A binder for this site had to cover exposed, greasy helical surface while accommodating the lysines and arginines around it. Burying leucine and isoleucine is generally favorable, but burying a charge without a partner is costly. The target was a low molecular weight phosphatase family protein from Saccharospirillum.

Target sequence: MMTTAGSLPIQDNWINNRFGSKKGMLNYTLFETKRLIGQYSSLIVKPNLRPQRLVFVCVGNICRSPLAEAVATTLGYNAISYGLDTRGGDQADPRAISFGNSIYVDLVNHKTRKIDEYCAKDGDLLVCMEPKHLRILEKLGNRTPVTLLGLYGVKPCAYLHDPYNSRPSFFNHCESKVAAATKALIDHVT

The starting design was a three-helix minibinder of 66 residues: SKKKKRIQKKVLRQIKPVAEVIIGASDNPKLVKKHRKAVKRFKKSGFTEEDLDDVFDVLFQLLEQQ

A model of the two together, with the target as the first chain:
Amino acid sequence: MMTTAGSLPIQDNWINNRFGSKKGMLNYTLFETKRLIGQYSSLIVKPNLRPQRLVFVCVGNICRSPLAEAVATTLGYNAISYGLDTRGGDQADPRAISFGNSIYVDLVNHKTRKIDEYCAKDGDLLVCMEPKHLRILEKLGNRTPVTLLGLYGVKPCAYLHDPYNSRPSFFNHCESKVAAATKALIDHVT
Amino acid sequence: SKKKKRIQKKVLRQIKPVAEVIIGASDNPKLVKKHRKAVKRFKKSGFTEEDLDDVFDVLFQLLEQQ
Repeated sequence: MMTTAGSLPIQDNWINNRFGSKKGMLNYTLFETKRLIGQYSSLIVKPNLRPQRLVFVCVGNICRSPLAEAVATTLGYNAISYGLDTRGGDQADPRAISFGNSIYVDLVNHKTRKIDEYCAKDGDLLVCMEPKHLRILEKLGNRTPVTLLGLYGVKPCAYLHDPYNSRPSFFNHCESKVAAATKALIDHVT
Repeated sequence: SKKKKRIQKKVLRQIKPVAEVIIGASDNPKLVKKHRKAVKRFKKSGFTEEDLDDVFDVLFQLLEQQ
């Protein structure tokens, strides 16, 4: 057992509060610039596409994609999630479970799934958290339609931060963006 | 190369106003208007996605040296 919350103090400044870190700020700026110049416009799927299943993808399948899956399932949409780099069979992050409980979305029974186990079905839509996830899926030979979760909703964003190493307030901020974007995606495609 | 560095310097100058608005997260109408002009100018310049990636790779490296 390890105390990750107490390992290193994360400074309470506007960069850390808003972007999680200086690296997070640079990533956000890069990908928002690319979005604003149109790099991701073609990834926005047609309204009322009605995919048969939403397949959420992040790296660990413990914070972002399990929450998105659970939100979608709670809203009655067929959904599953995978991790690009996970060992499989682990529970969601306890902080993600706690956040889910606060919005009446249950993650307790989530078990992480390796992307290697993904079997494409007709009508799948892969939903990634960051542009880098799209590139990884491409390198793995993916032929399933893809989109970015953050493109949906009132404040579009190409980059939804990995909250794993975040202070509690930024963790919850990231999770709230994932939850809101998931609802917006479902509204868009329904 | 000297040509690559010249391109990176030009790209950085073009993207700086856009970055200021994004980082500032400002509702200031002057910053929003500056952002739209900067995006339009950047799109006209013909710089590639790789040019933008190259500039940010340098910025990430400078950050790691802190």

In the starting model, binder helix 1 laid I22 and I23 against the target, helix 2 met target L36 and I37, and helix 3 ran from target K34 to K22. Every structure here, and every gain, loss or tie, was a computed estimate rather than a measurement. Each candidate was built on the best design so far, called the baseline.

## Candidate 1: A25G

Binder A25, in the loop after helix 1, only grazed target R18. Introducing A25G was predicted to raise binding, and this candidate became the baseline. The glycine grazed R18 too, so the contacts did not explain the gain. Glycine allows backbone angles that alanine disfavors, which may have eased the turn.

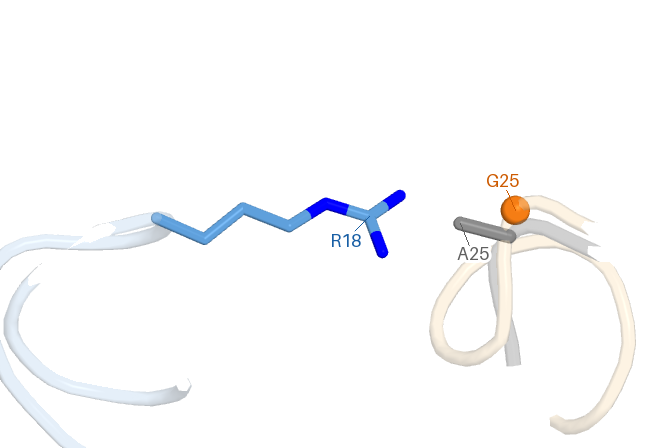
Binder A25G beside target R18, with the old side chain in gray, the new one in orange and the target in blue. Dashes in these pictures mark polar contacts in a single prediction; a bond that most other predictions lack is treated as absent in the text.

## Candidate 2: N28D and R36K

Neither binder N28, in the loop, nor R36, in helix 2, had a steady partner on the target. With N28D and R36K on the binder, predicted binding went up, and both were carried forward. The new residues made no lasting contact either, leaving the cause, and each substitution's share, unclear.

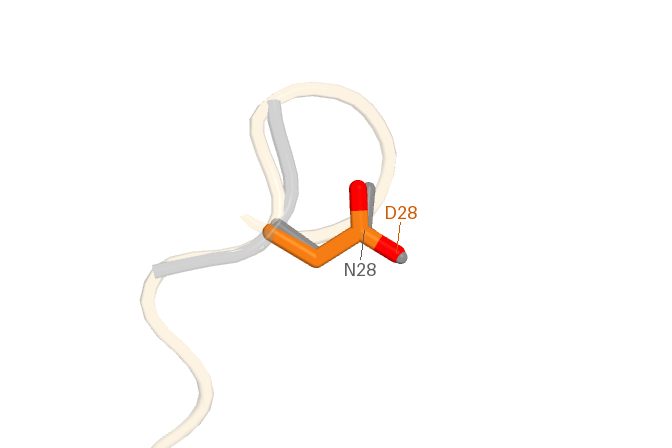
Binder N28D, with no target residue near enough to draw.

## Candidate 3: V18A and K40E

Binder V18 in helix 1 brushed target T33, while K40 in helix 2 had no regular contact. The computed call for V18A with K40E was a large loss, so the baseline stood. Neither new residue engaged the target, although binder V39 gained packing against target I37. Trimming the valine may have left a cavity, but this pair alone could not separate that from the charge reversal.

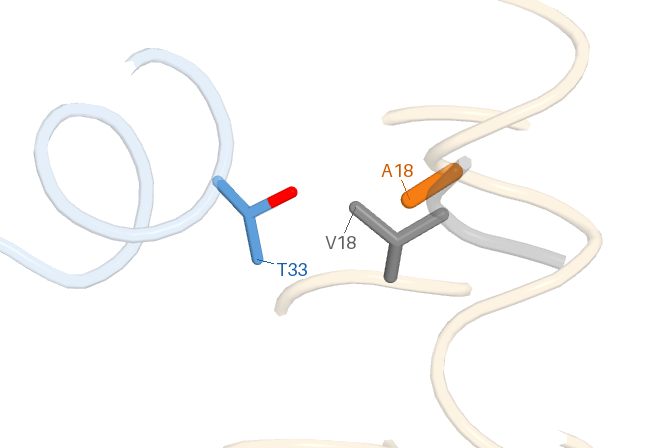
Binder V18A beside target T33.

## Candidate 4: A19S, G24N and F60E

In binder helix 1, A19 lightly touched target T29, and G24 made a backbone hydrogen bond to target R18. In helix 3, F60 rested against target K23, L26 and N27. The variant underperformed the baseline in predicted binding and was dropped.

S19 kept its light touch, but N24 merely brushed R18, and E60 only skimmed K23 and L26. Either the lost hydrogen bond or the lost aromatic packing could have been responsible.

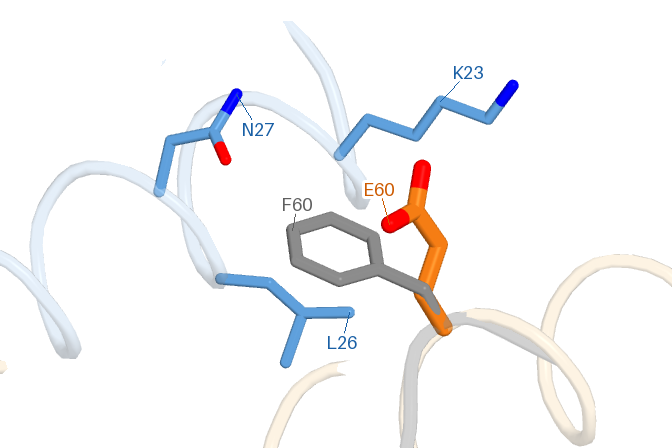
Binder F60E with target K23, L26 and N27.

## Candidate 5: H35Y

Binder H35 in helix 2 leaned on target L36. Introducing H35Y was expected to leave binding essentially intact, and it was not adopted. Tyrosine covered the same leucine, and binder V39 picked up target I37. Either ring apparently served about equally well.

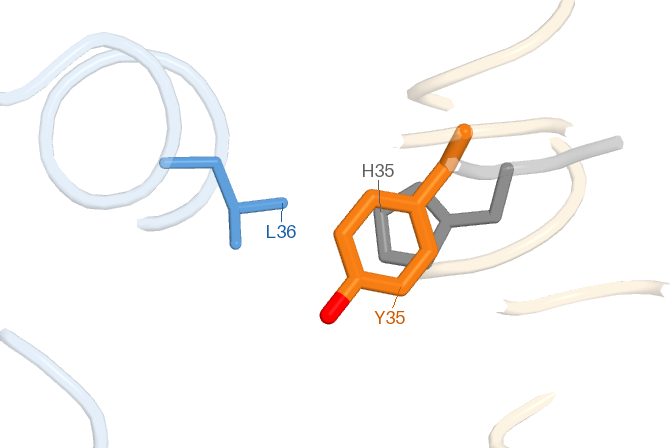
Binder H35Y beside target L36.

## Candidate 6: R41K, F42V and Q61K

Binder F42 in helix 2 lay against target I37, whereas its neighbor R41 and helix 3's Q61 had no persistent contacts. With R41K, F42V and Q61K on the binder, modelled binding rose, and all three entered the baseline.

V42 still reached I37, and neither lysine engaged the target. Elsewhere, binder E49 and D53 gained salt bridges to target R135, while binder H35 and L52 lost their packing on target L36 and T33, respectively. The smaller side chain at 42 may have let the helices settle differently, though no substitution was tested alone.

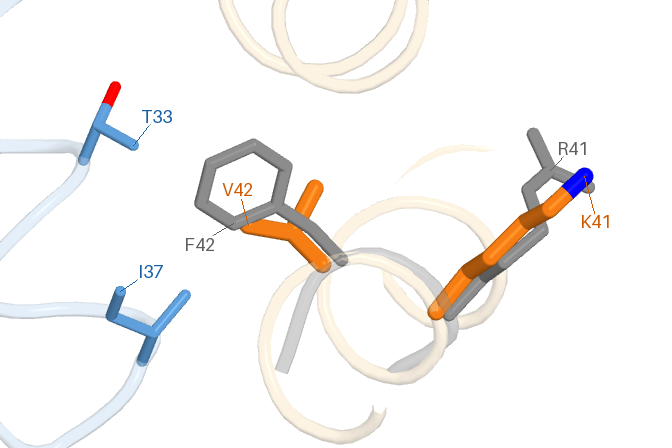
Binder F42V and R41K with target T33 and I37.

## Candidate 7: E50K

Binder E50 in helix 3 had no stable target partner. The predicted binding call for E50K was no real change, and the baseline stayed. K50 found no partner either. The bridge from binder D53 to target R135 disappeared, suggesting that this particular pairing contributed little.

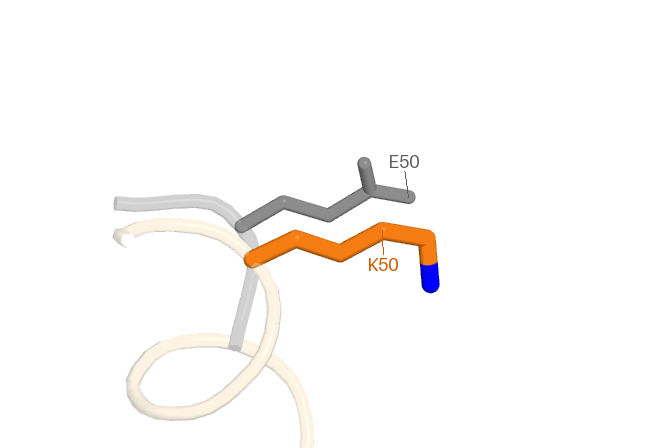
Binder E50K, with no target residue within drawing range.

## Candidate 8: D27S

Binder D27 sat in the loop without a sustained target contact. The D27S variant's computed binding roughly paralleled the baseline's, and it was not kept. Serine was likewise unengaged, so the negative charge here seemed dispensable.

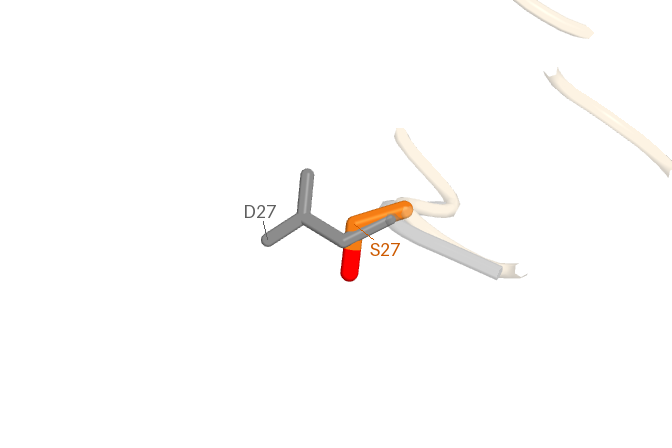
Binder D27S, with no target residue close enough to show.

## Candidate 9: L63M

Binder L63, late in helix 3, nestled against target K22, K23 and L26. Introducing L63M was predicted to leave binding about where it was, so leucine remained. Methionine met the same residues. Lysine has a long hydrocarbon stem beneath its charge, which probably helped this patch suit either nonpolar side chain.

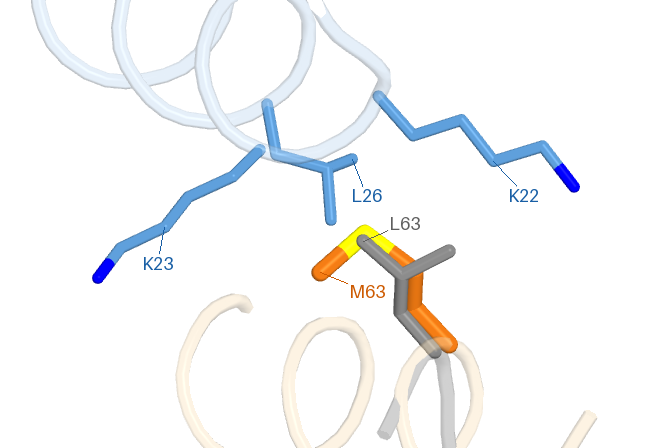
Binder L63M with target K22, K23 and L26.

## Candidate 10: V18A

In the current baseline, binder V18 made glancing contact with target T33 and L36. With V18A alone on the binder, predicted binding fell sharply, and valine was retained.

A18 no longer reached the target. Binder L52 regained target T33, and binder D53 lost target R135, but that bridge had also vanished harmlessly in candidate 7. Such light contacts hardly explained so large a penalty. Valine's branched side chain may have filled space at the interface's edge or braced the binder's own helices.

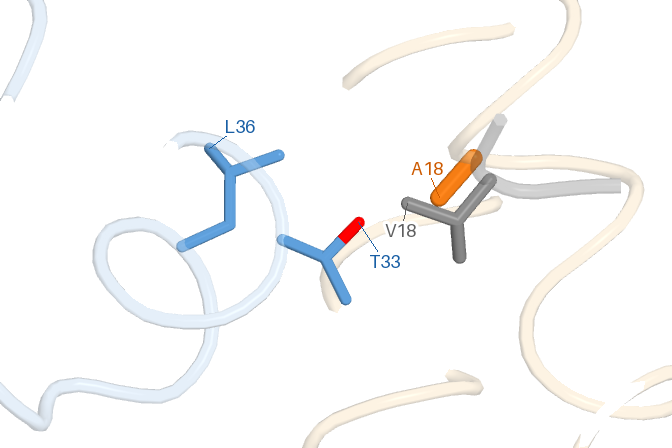
Binder V18A with target T33 and L36.

## Candidate 11: K9R, V18A and K33R

Binder K9 in helix 1 and K33 in helix 2 lacked steady contacts, while V18 skimmed target T33 and L36. The computed call for the three substitutions was a heavy loss, and none was kept.

None of the new residues held on to the target. Binder H35 and L52 recovered their packing on target L36 and T33, and D53 lost its bridge to target R135. Given candidate 10, V18A was the likely cause, and the arginines did not rescue it.

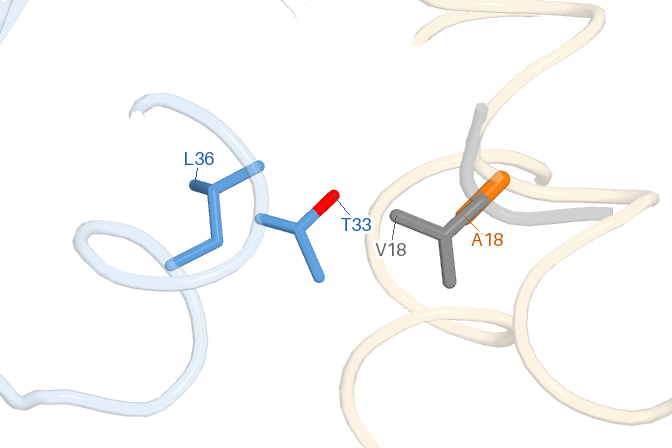
Binder V18A near target T33 and L36.

## Candidate 12: V18T, L52I and F56L

Binder V18 grazed target T33 and L36. In helix 3, L52 pressed against target K34, and F56 covered target T29 and L30. The variant's predicted binding fell far short of the baseline's, and it was discarded.

The binder could not be placed reliably on the target, so there were no new contacts to interpret. Threonine put a hydroxyl at a sensitive position, isoleucine moved a branch toward the backbone, and leucine replaced a broad ring. Any of these might have spoiled the fit.

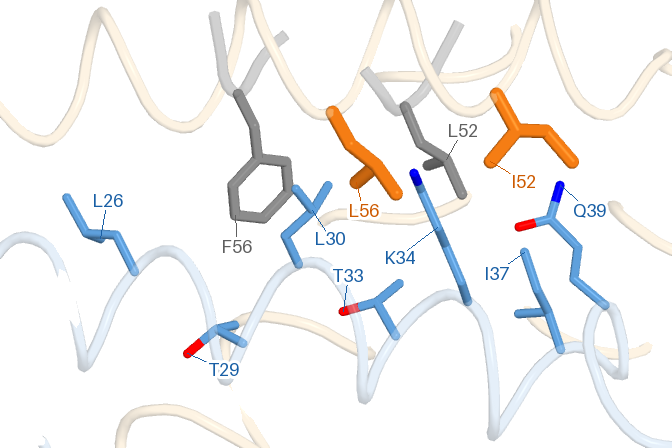
Binder F56L and L52I with target residues including T29, L30, T33 and K34.

## Candidate 13: K3R

Binder K3, early in helix 1, had no lasting target contact. Introducing K3R was expected to leave binding much the same, and the baseline held. Arginine preserved the charge and also found no partner. The bridge from binder D53 to target R135 again dropped out without evident cost.

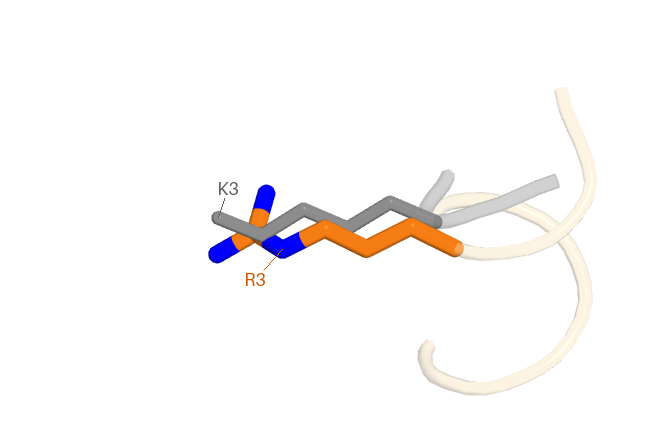
Binder K3R, with no target residue near enough to appear.

## Candidate 14: V58L and E64D

Binder V58 and E64, both in helix 3, made no consistent contact with the target. With V58L and E64D on the binder, modelled binding stayed about flat, and neither was carried forward.

L58 remained unengaged, while D64 formed a salt bridge with target K23. Binder I23 and E49 gained packing on target F19 and Q39, respectively, but binder L63 lost target L26. These shifts may have cancelled, and exposed salt bridges often add little because water competes for both charges.

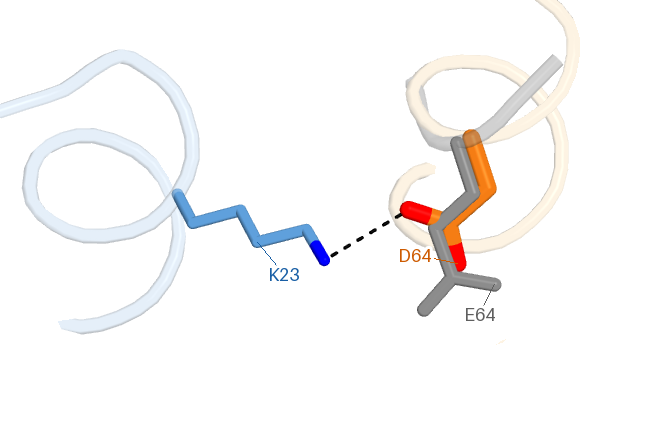
Binder E64D beside target K23.

## Candidate 15: I23L, D53N and L63F

Binder I23 in helix 1 fitted against target W14 and M25, with a backbone hydrogen bond to R18. In helix 3, D53 bridged to target K34 and R135, and L63 met target K22, K23 and L26. The predicted call for this trio was a large loss, leaving the baseline in place.

L23 kept the hydrogen bond but traded W14 for target F19, and F63 traded K23 for M25. N53 offered only a hydrogen bond to K34, and binder G24 lost its backbone bond to target R18. Altered shape and lost charge pairing were both plausible causes and could not be separated.

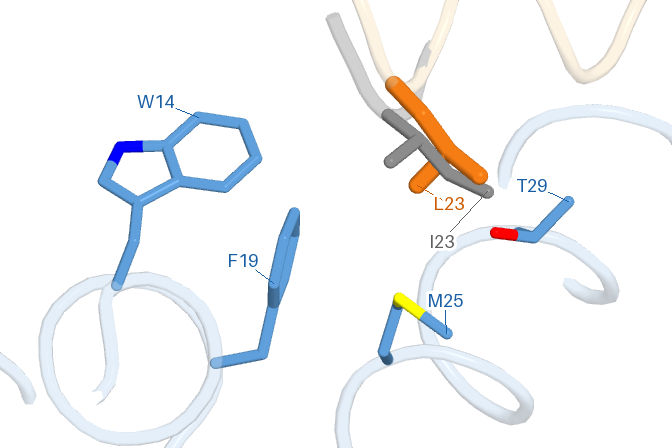
Binder I23L with target W14, F19, M25 and T29.

## The final design and the target's preferences

The best design was candidate 6, which carried A25G, N28D, R36K, R41K, F42V and Q61K. Its predicted binding was far better than the starting design's, and its interface was modelled with confidence.

Final sequence: SKKKKRIQKKVLRQIKPVAEVIIGGSDDPKLVKKHKKAVKKVKKSGFTEEDLDDVFDVLFKLLEQQ

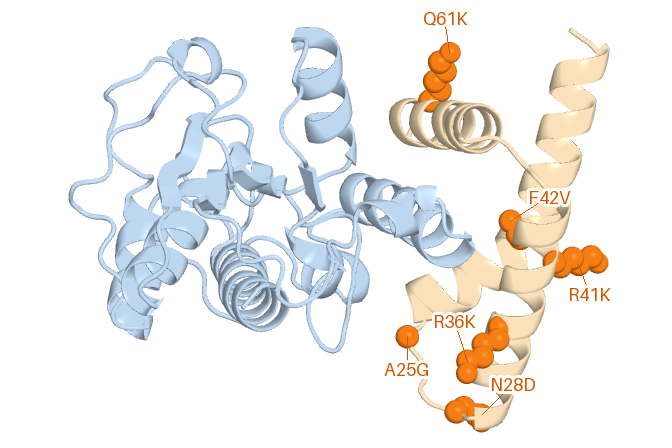
The final complex, with the target in pale blue, the binder in pale orange and side chains that differ from the start as orange spheres.

The predictions favored a nonpolar face spanning all three helices. Binder I22 covered target Y28, E32 and L36, and binder I23 covered W14 and M25. Binder V39, V42 and K43 met target L36 and I37, with valine sufficient at 42. Along helix 3, L52, F56, L59, F60 and L63 followed the target from K34 to K22, with methionine an acceptable alternative at 63.

Around that face, the favored design answered the target's positive charges. The backbone of binder residues 22 to 24 hydrogen-bonded to target R18, with glycine preferred over alanine at 25. Acidic binder E49 and D53 paired with target K34 and R135, although the bridge between D53 and R135 appeared expendable.

Above all, the predictions argued against shrinking binder V18 to alanine, however slight its contacts looked. They also disfavored combinations that removed the ring at 56 or 60, disturbed 23 or 24, or neutralized 53, though those substitutions were never isolated.